# Mutating a minibinder against charged multivesicular body protein 2a

The target is charged multivesicular body protein 2a from Rhabditomorpha, and the sequence used here may be just one domain of it. The site is almost entirely helical, mixing hydrophobic side chains with acidic and basic ones.

Target sequence: MDFLFGRRKTPAELLRQNQRALNKAIRELDRERARMEAQEKKIIADIKNMAKKNQMDSVKVMAKDLVRTRRYVKKFIMMKANIQVCKRIF

Starting binder, 78 residues: KKRIKKKIYLLKSFVNILAIDDFFFRADDDDDEDPTKPTSSPHSLTTRRIRARFRRIARAVLPVFLQMLAMAAARSSS

Here is the predicted structure of the unmutated complex.
């Protein structure tokens, strides 16, 4: 009754499915990297505005967010590079 | 035969890197343990969304790496 063809995917079908999943992940990583780079620019602009207003406590908090955002960008770039290497060895 | 073993070694390395990154992202959650209420950054919500999106993508990629590792191992045994 719950039979669903039970047929396993061929090695070629599995490779094709994996390639599609990796390509999707690459596109998502690029989109998120672009968002984070835009966020960096926004944080930098907000820091400059708060520094002009002598709101140095706000500057300190936003500087922490900037460092964290740059750390995430680096992680996204590294994950994309690892995915691209994986695609090339296959 | 050596090329297949290199591919397996590289895939295992990538899996380990992903697991380590996911672990360190969880350690960064402690930044909110005692948030100074008036010092909340207007960007903190965006930062939390970035972490969640990274974990989602990593969780989608990890099974693919594991499956490709299994396929490479099967070829080396035959």
């Amino acid at each position: 009754m719950d039979f669903l063809f039970g047929r396993r995917k061929t090695p070629a079908e599995l490779l094709r499915q994996n390639q599609r999943a990796l390509n999707k992940a690459i596109r998502e990583l690029d989109r998120e990297r672009a968002r984070m780079e835009a966020q960096e620019k926004k944080i930098i602009a907000d820091i400059k505005n708060m520094a002009k207003k002598n709101q140095m406590d706000s500057v300190k908090v936003m500087a922490k967010d900037l460092v964290r955002t740059r750390r995430y960008v680096k992680k996204f770039i590294m994950m994309k590079a690892n995915i691209q290497v994986c695609k090339r060895i296959f | 035969k050596k090329r297949i073993k290199k591919k397996i070694y590289l895939l295992k390395s990538f899996v380990n890197i992903l697991a380590i990154d996911d672990f360190f992202f969880r350690a960064d959650d402690d930044d909110d343990e005692d948030p100074t209420k008036p010092t909340s950054s207007p960007h903190s919500l965006t930062t939390r969304r970035i972490r969640a999106r990274f974990r989602r993508i990593a969780r989608a990629v990890l099974p693919v790496f594991l499956q490709m590792l299994a396929m490479a191992a099967a070829r080396s045994s035959s």

The binder lays two helices, and part of the loop between them, against this site. All structures and binding effects below are computed predictions, not measurements. Each variant is made from the incumbent, meaning the best design so far, and compared with it.

## T39I

What T39I does, basically, is leave predicted binding as it was. The binder's loop residue T39 only grazes target V61, and isoleucine just brushes target D57 and V61. The extra hydrophobic surface probably has little to bury against. The starting design remains the incumbent.

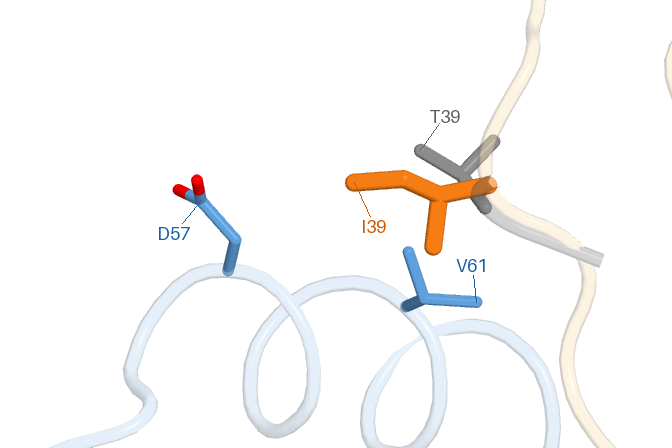
T39I near target D57 and V61, with the old side chain gray, the new one orange and target residues blue. The close-ups each come from a single predicted structure, whose polar contacts are dashed; the description keeps to bonds found in a majority of the models.

## L11F

Effect on affinity of L11F: little or none expected. Leucine in the binder's first helix rests against target F90, whereas phenylalanine finds no lasting partner. Nearby, binder K7 lets go of target I89 while K6 picks it up, and binder L10 reaches target C86. These exchanges may cancel out, and the mutation is not kept.

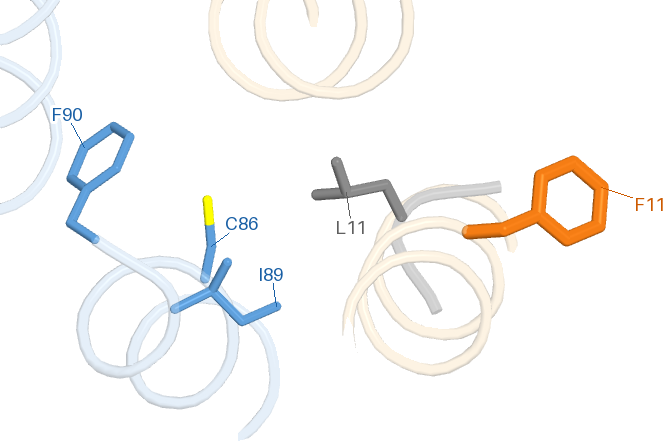
L11F with target C86, I89 and F90.

## T39V

Computed for T39V: essentially unaltered binding to the target. Threonine's glancing contact with target V61 gives way to a valine with no regular contact. As with isoleucine, the position seems too peripheral to matter much, and T39 stays.

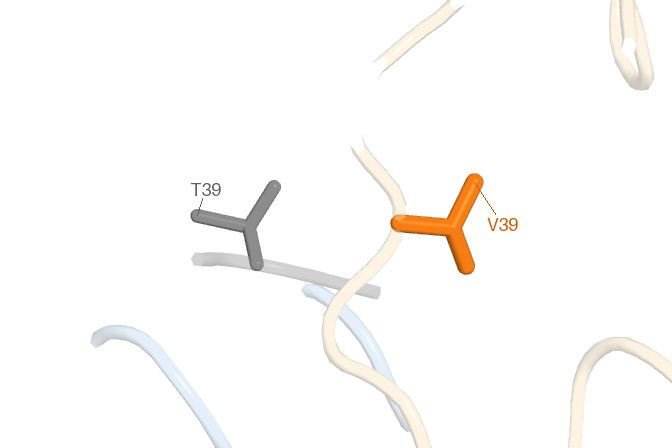
T39V, with the old binder overlaid on the new pose and no target residue near enough to draw.

## V64S/M71I

The model says V64S/M71I leaves the interface about as strong as before. In the second helix, V64 lies against target N18 and L22; serine gives up L22 but hydrogen-bonds to N18. M71 only skims target P11 and N18, while isoleucine settles against target F90. A gain could be masking a loss here, and neither mutation is retained.

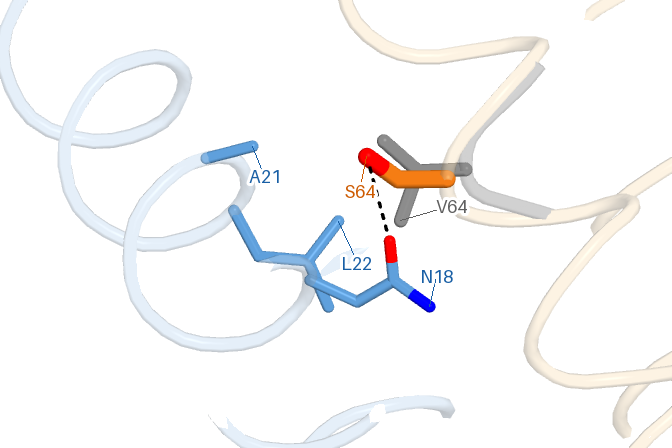
V64S with target N18, A21 and L22.

## F14Y/L18I

Should the binder carry F14Y/L18I, its affinity is predicted to hold steady. F14 covers target N82, V85 and C86, and L18 meets target M79, but neither replacement keeps a stable contact. New interactions may compensate, including binder L10 against target C86 and a hydrogen bond from binder S13 to target N82. The incumbent is unchanged.

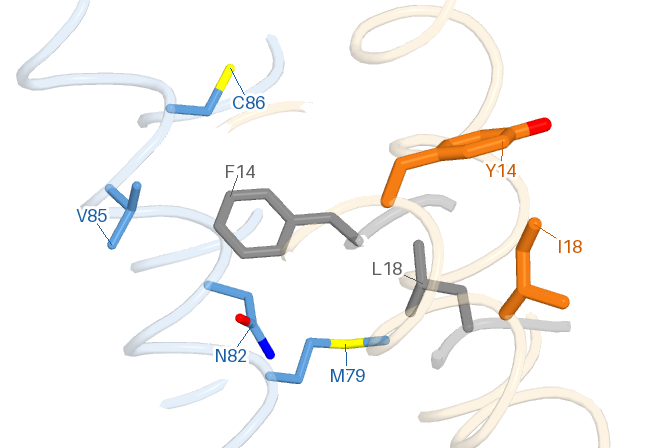
F14Y/L18I with target M79, N82, V85 and C86.

## D28E/R51A

Variant D28E/R51A behaves in the model as a binder equivalent to the incumbent. D28 forms a salt bridge with target R71, which the longer glutamate loses despite its identical charge. R51 hardly reaches target Y72, while alanine sits against it, and binder T47 gains a hydrogen bond to target T69. The trade looks even, and the pair is dropped.

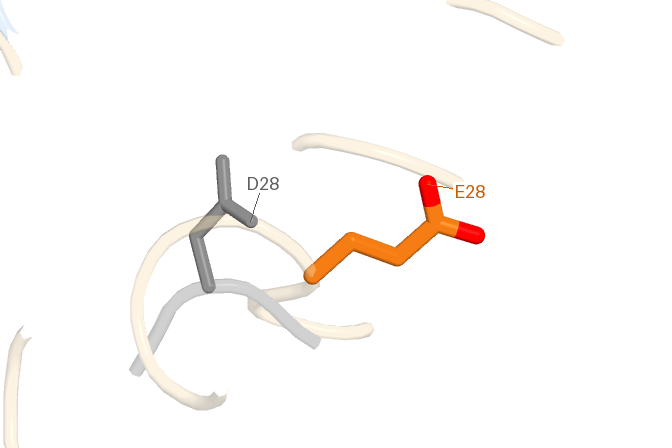
D28E, with the old binder superimposed on the new pose and no target residue within drawing range.

## H43Y

What H43Y does is boost predicted binding by a large margin. The loop histidine hydrogen-bonds to target Q39 and D46 and nestles among K42, I43, M62 and D65. Tyrosine keeps the D46 bond and the packing with I43, M62 and D65. Elsewhere, binder D21 now leans on target K75, and binder Q67 hydrogen-bonds to target N18.

The larger ring plausibly suits the target's hydrophobic I43 and M62 while still offering the aspartate a donor, although the contacts alone don't explain so large a gain. This variant becomes the incumbent.

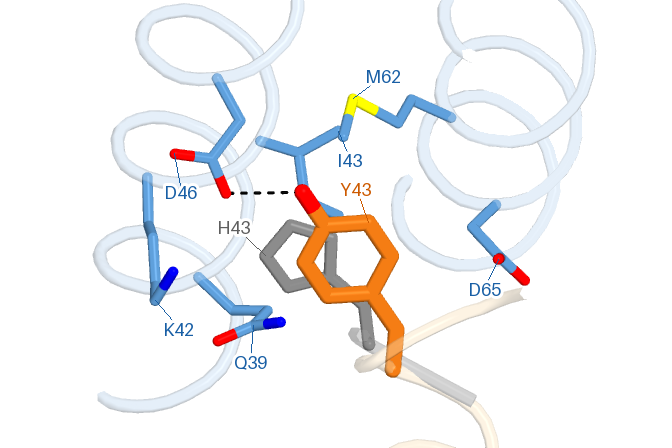
H43Y among target Q39, K42, I43, D46, M62 and D65.

## F14L/R51A

Predicted effect on affinity of F14L/R51A: strongly detrimental. Leucine retains F14's contacts with target N82 and V85 and adds C86. In this incumbent, R51 both touches and hydrogen-bonds to target Y72, and alanine preserves only the packing. Binder D28 also loses its hydrogen bond to Y72. Loss of these polar interactions may contribute, but this variant alone cannot divide the blame. Both mutations are discarded.

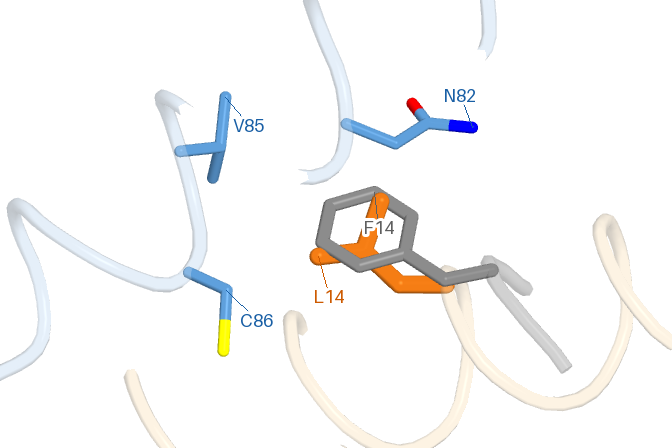
F14L, from the double mutant, with target N82, V85 and C86.

## V64H

Computed for V64H: much weaker binding. Valine's packing with target N18 and L22 becomes packing with N18 and A21, plus a hydrogen bond to N18. Serine also gave up L22, with no net cost alongside M71I, so that loss may not be the whole story. Histidine's bulk could be the trouble, since the first helix also loses contacts with target M79 and V85. V64 stays.

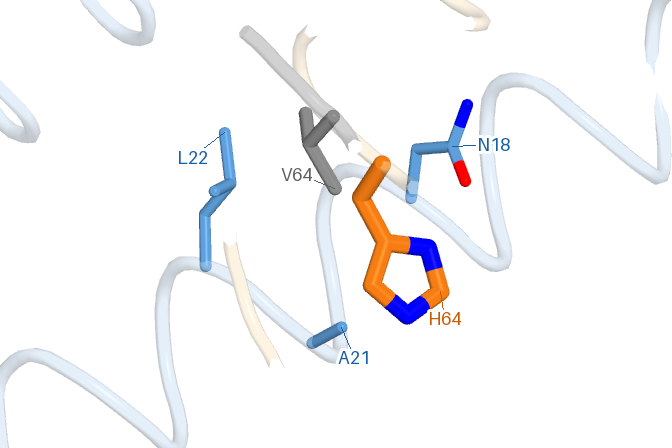
V64H beside target N18, A21 and L22.

## D21L

The model says D21L weakens the interface. Aspartate lies against target K75 and forms a salt bridge with it. Leucine cannot pair with that charge and finds no consistent contact. The binder also shifts, pulling its F14 off target N82 and V85, which suggests the bridge helps position the first helix. D21 is retained.

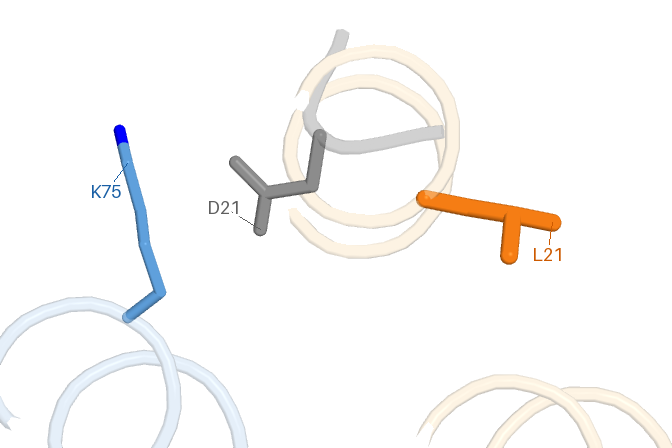
D21L with target K75.

## F14L

Should the binder carry F14L alone, its predicted affinity falls. Phenylalanine spans target N82 and V85, while the smaller leucine holds only N82. Leucine did reach V85 in the double mutant, so the ring's broad shape may matter more than that particular contact. The drop is milder than with F14L/R51A, implying that R51A added harm there. The incumbent stands.

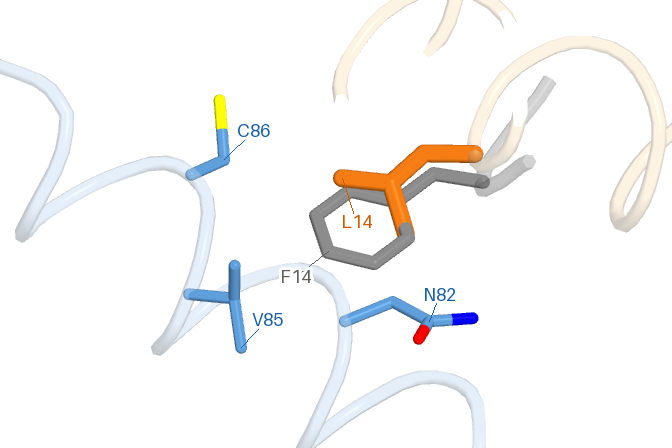
F14L alone, with target N82, V85 and C86.

## I57E

Variant I57E is modelled as a severely compromised binder. Isoleucine in the second helix fits against target A25, E28, L29 and M79. Glutamate keeps only E28 and L29, and brings its negative charge close to that of E28. Repulsion, plus the cost of stripping water from a carboxylate in a mostly nonpolar spot, is the likely cause. The mutation is rejected.

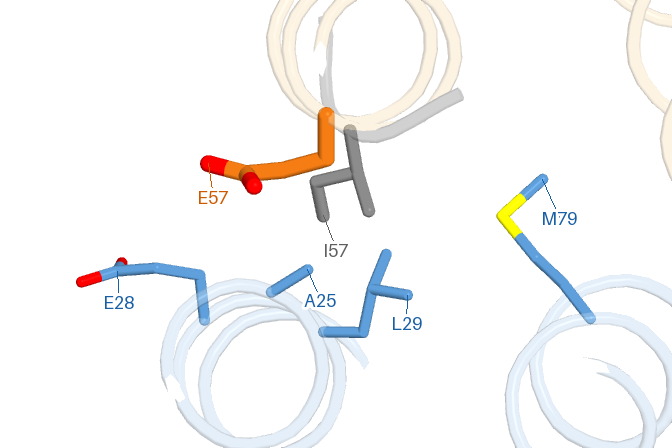
I57E with target A25, E28, L29 and M79.

## L11F with Y43 in place

What L11F does on this incumbent is reduce predicted binding. Phenylalanine again forfeits leucine's contact with target F90. This time the binder moves as well, with its K7 leaving target I89 and its F14 leaving target N82 and V85. A mutation that looked neutral earlier can evidently carry a cost in another background. L11 stays.

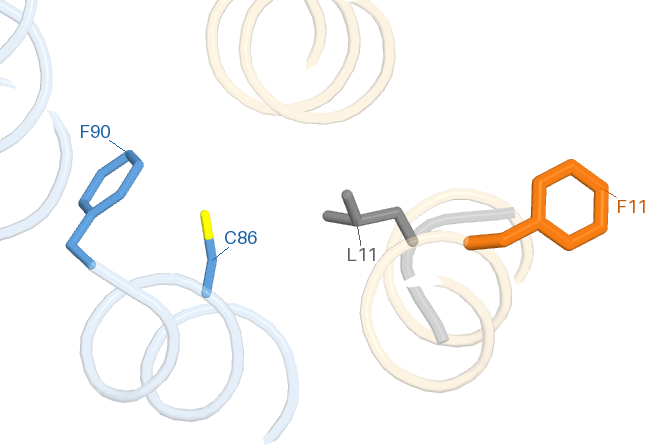
L11F with target C86 and F90.

## M68K

Expected effect on affinity of M68K: highly detrimental. Methionine tucks against target C86 and F90. Lysine still touches C86 and hydrogen-bonds to its backbone, but loses F90, and the binder changes position. The new bond probably cannot pay for placing a charge on this hydrophobic patch, so M68 remains.

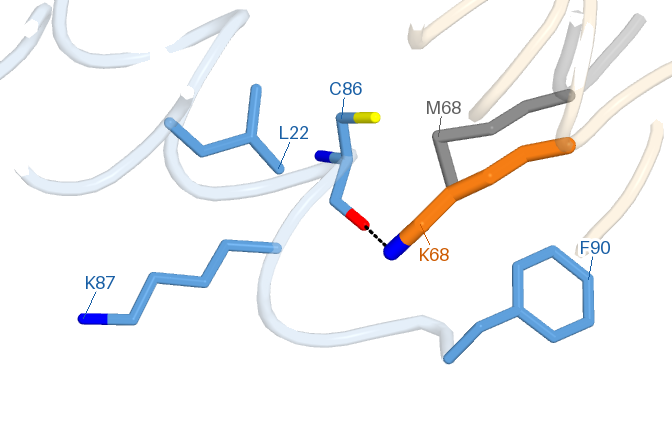
M68K with target L22, C86, K87 and F90.

## F14Y

Computed for F14Y alone: weaker binding. Unlike phenylalanine on target N82 and V85, tyrosine makes no persistent contact, and binder L18 and D21 lose their packing with target M79 and K75, respectively. The added hydroxyl seems hard to accommodate here. The earlier neutral result included L18I and lacked Y43, so either difference could matter. F14 is kept.

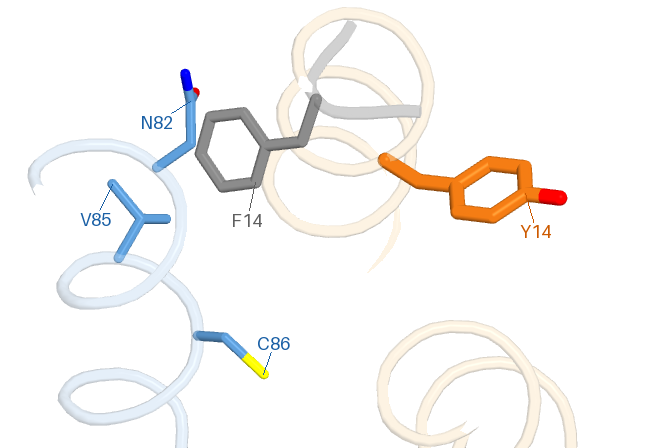
F14Y with target N82, V85 and C86.

## D31E/T47Q

The model says D31E/T47Q strengthens the interface. The incumbent's D31 has no dependable partner, whereas glutamate, one methylene longer, forms salt bridges with target K64 and R68. T47 hydrogen-bonds to target R68 and touches Y72; glutamine instead hydrogen-bonds to target T69 and the backbone of D65. Extra reach may help at either position, but neither mutation is tested alone. Both go into the new incumbent.

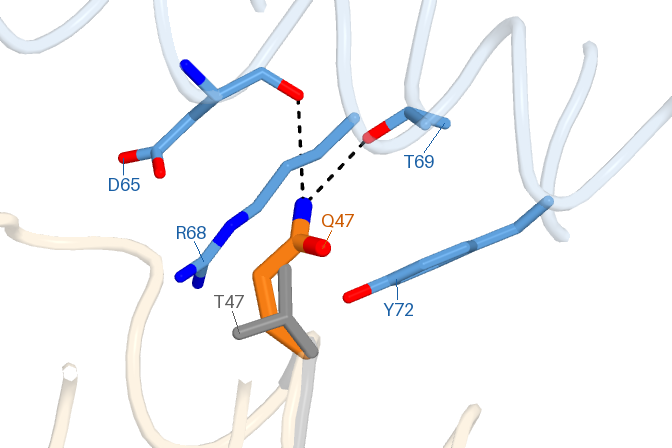
T47Q with target D65, R68, T69 and Y72.

## Q67R

Should the binder carry Q67R, its affinity is expected to stay about level. Arginine does what glutamine did, resting on target L14 and hydrogen-bonding to target N18, and its charge finds no salt bridge. Binder A72 loses touch with target F90 at no apparent cost. The mutation is not adopted.

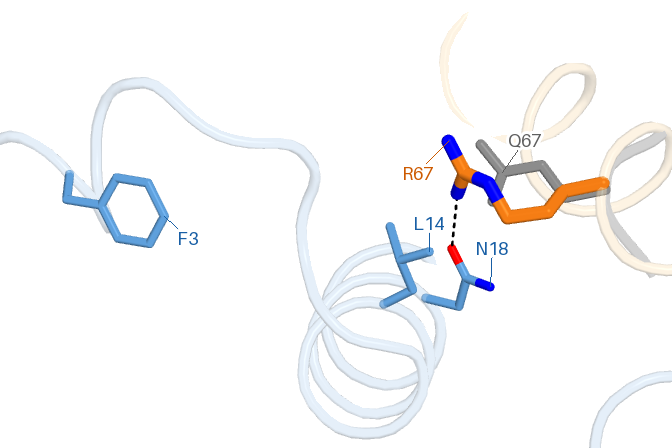
Q67R with target F3, L14 and N18.

## The final design: D31E/H43Y/T47Q

The best design overall carries D31E/H43Y/T47Q. It is predicted to bind far better than the start, and its interface is modelled with confidence.

Final sequence: KKRIKKKIYLLKSFVNILAIDDFFFRADDDEDEDPTKPTSSPYSLTQRRIRARFRRIARAVLPVFLQMLAMAAARSSS

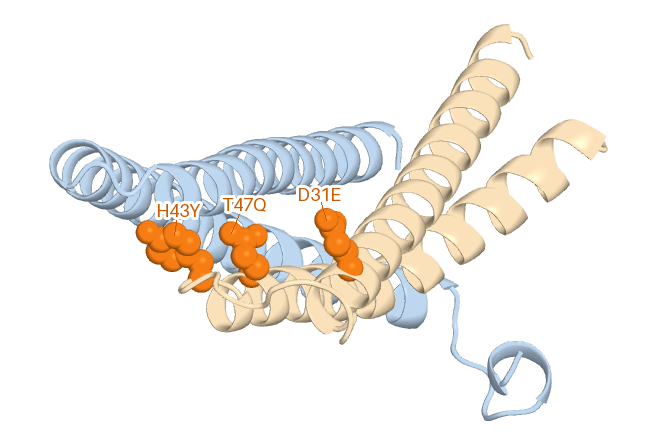
The final complex, with the target pale blue, the binder pale orange and the D31E/H43Y/T47Q side chains as orange spheres.

## What this target wants from a binder

The predictions most clearly favor tyrosine at binder position 43, packing with target I43 and M62 and hydrogen-bonding to D46. They also favor acidic residues facing the target's basic K64, R68, R71 and K75, as binder D21, D28, E31 and D32 do. Binder E31 and the hydrogen-bonding Q47 are supported as a pair, and R51 looks worth keeping beside target Y72.

Elsewhere, the predictions favor well-fitted nonpolar side chains on the binder: leucine at 11, phenylalanine at 14, isoleucine at 57, a compact residue such as valine at 64, and methionine at 68. Binder F25, I50, F54, V61 and F65 also line the interface, though no variant tests them, while the substitutions tried at 39 and 67 make little difference.

For predicted affinity, the things to avoid are a charge at binder position 57 or 68, histidine at 64, removing the acid at 21 and, once Y43 is present, even conservative-looking swaps at 11 and 14.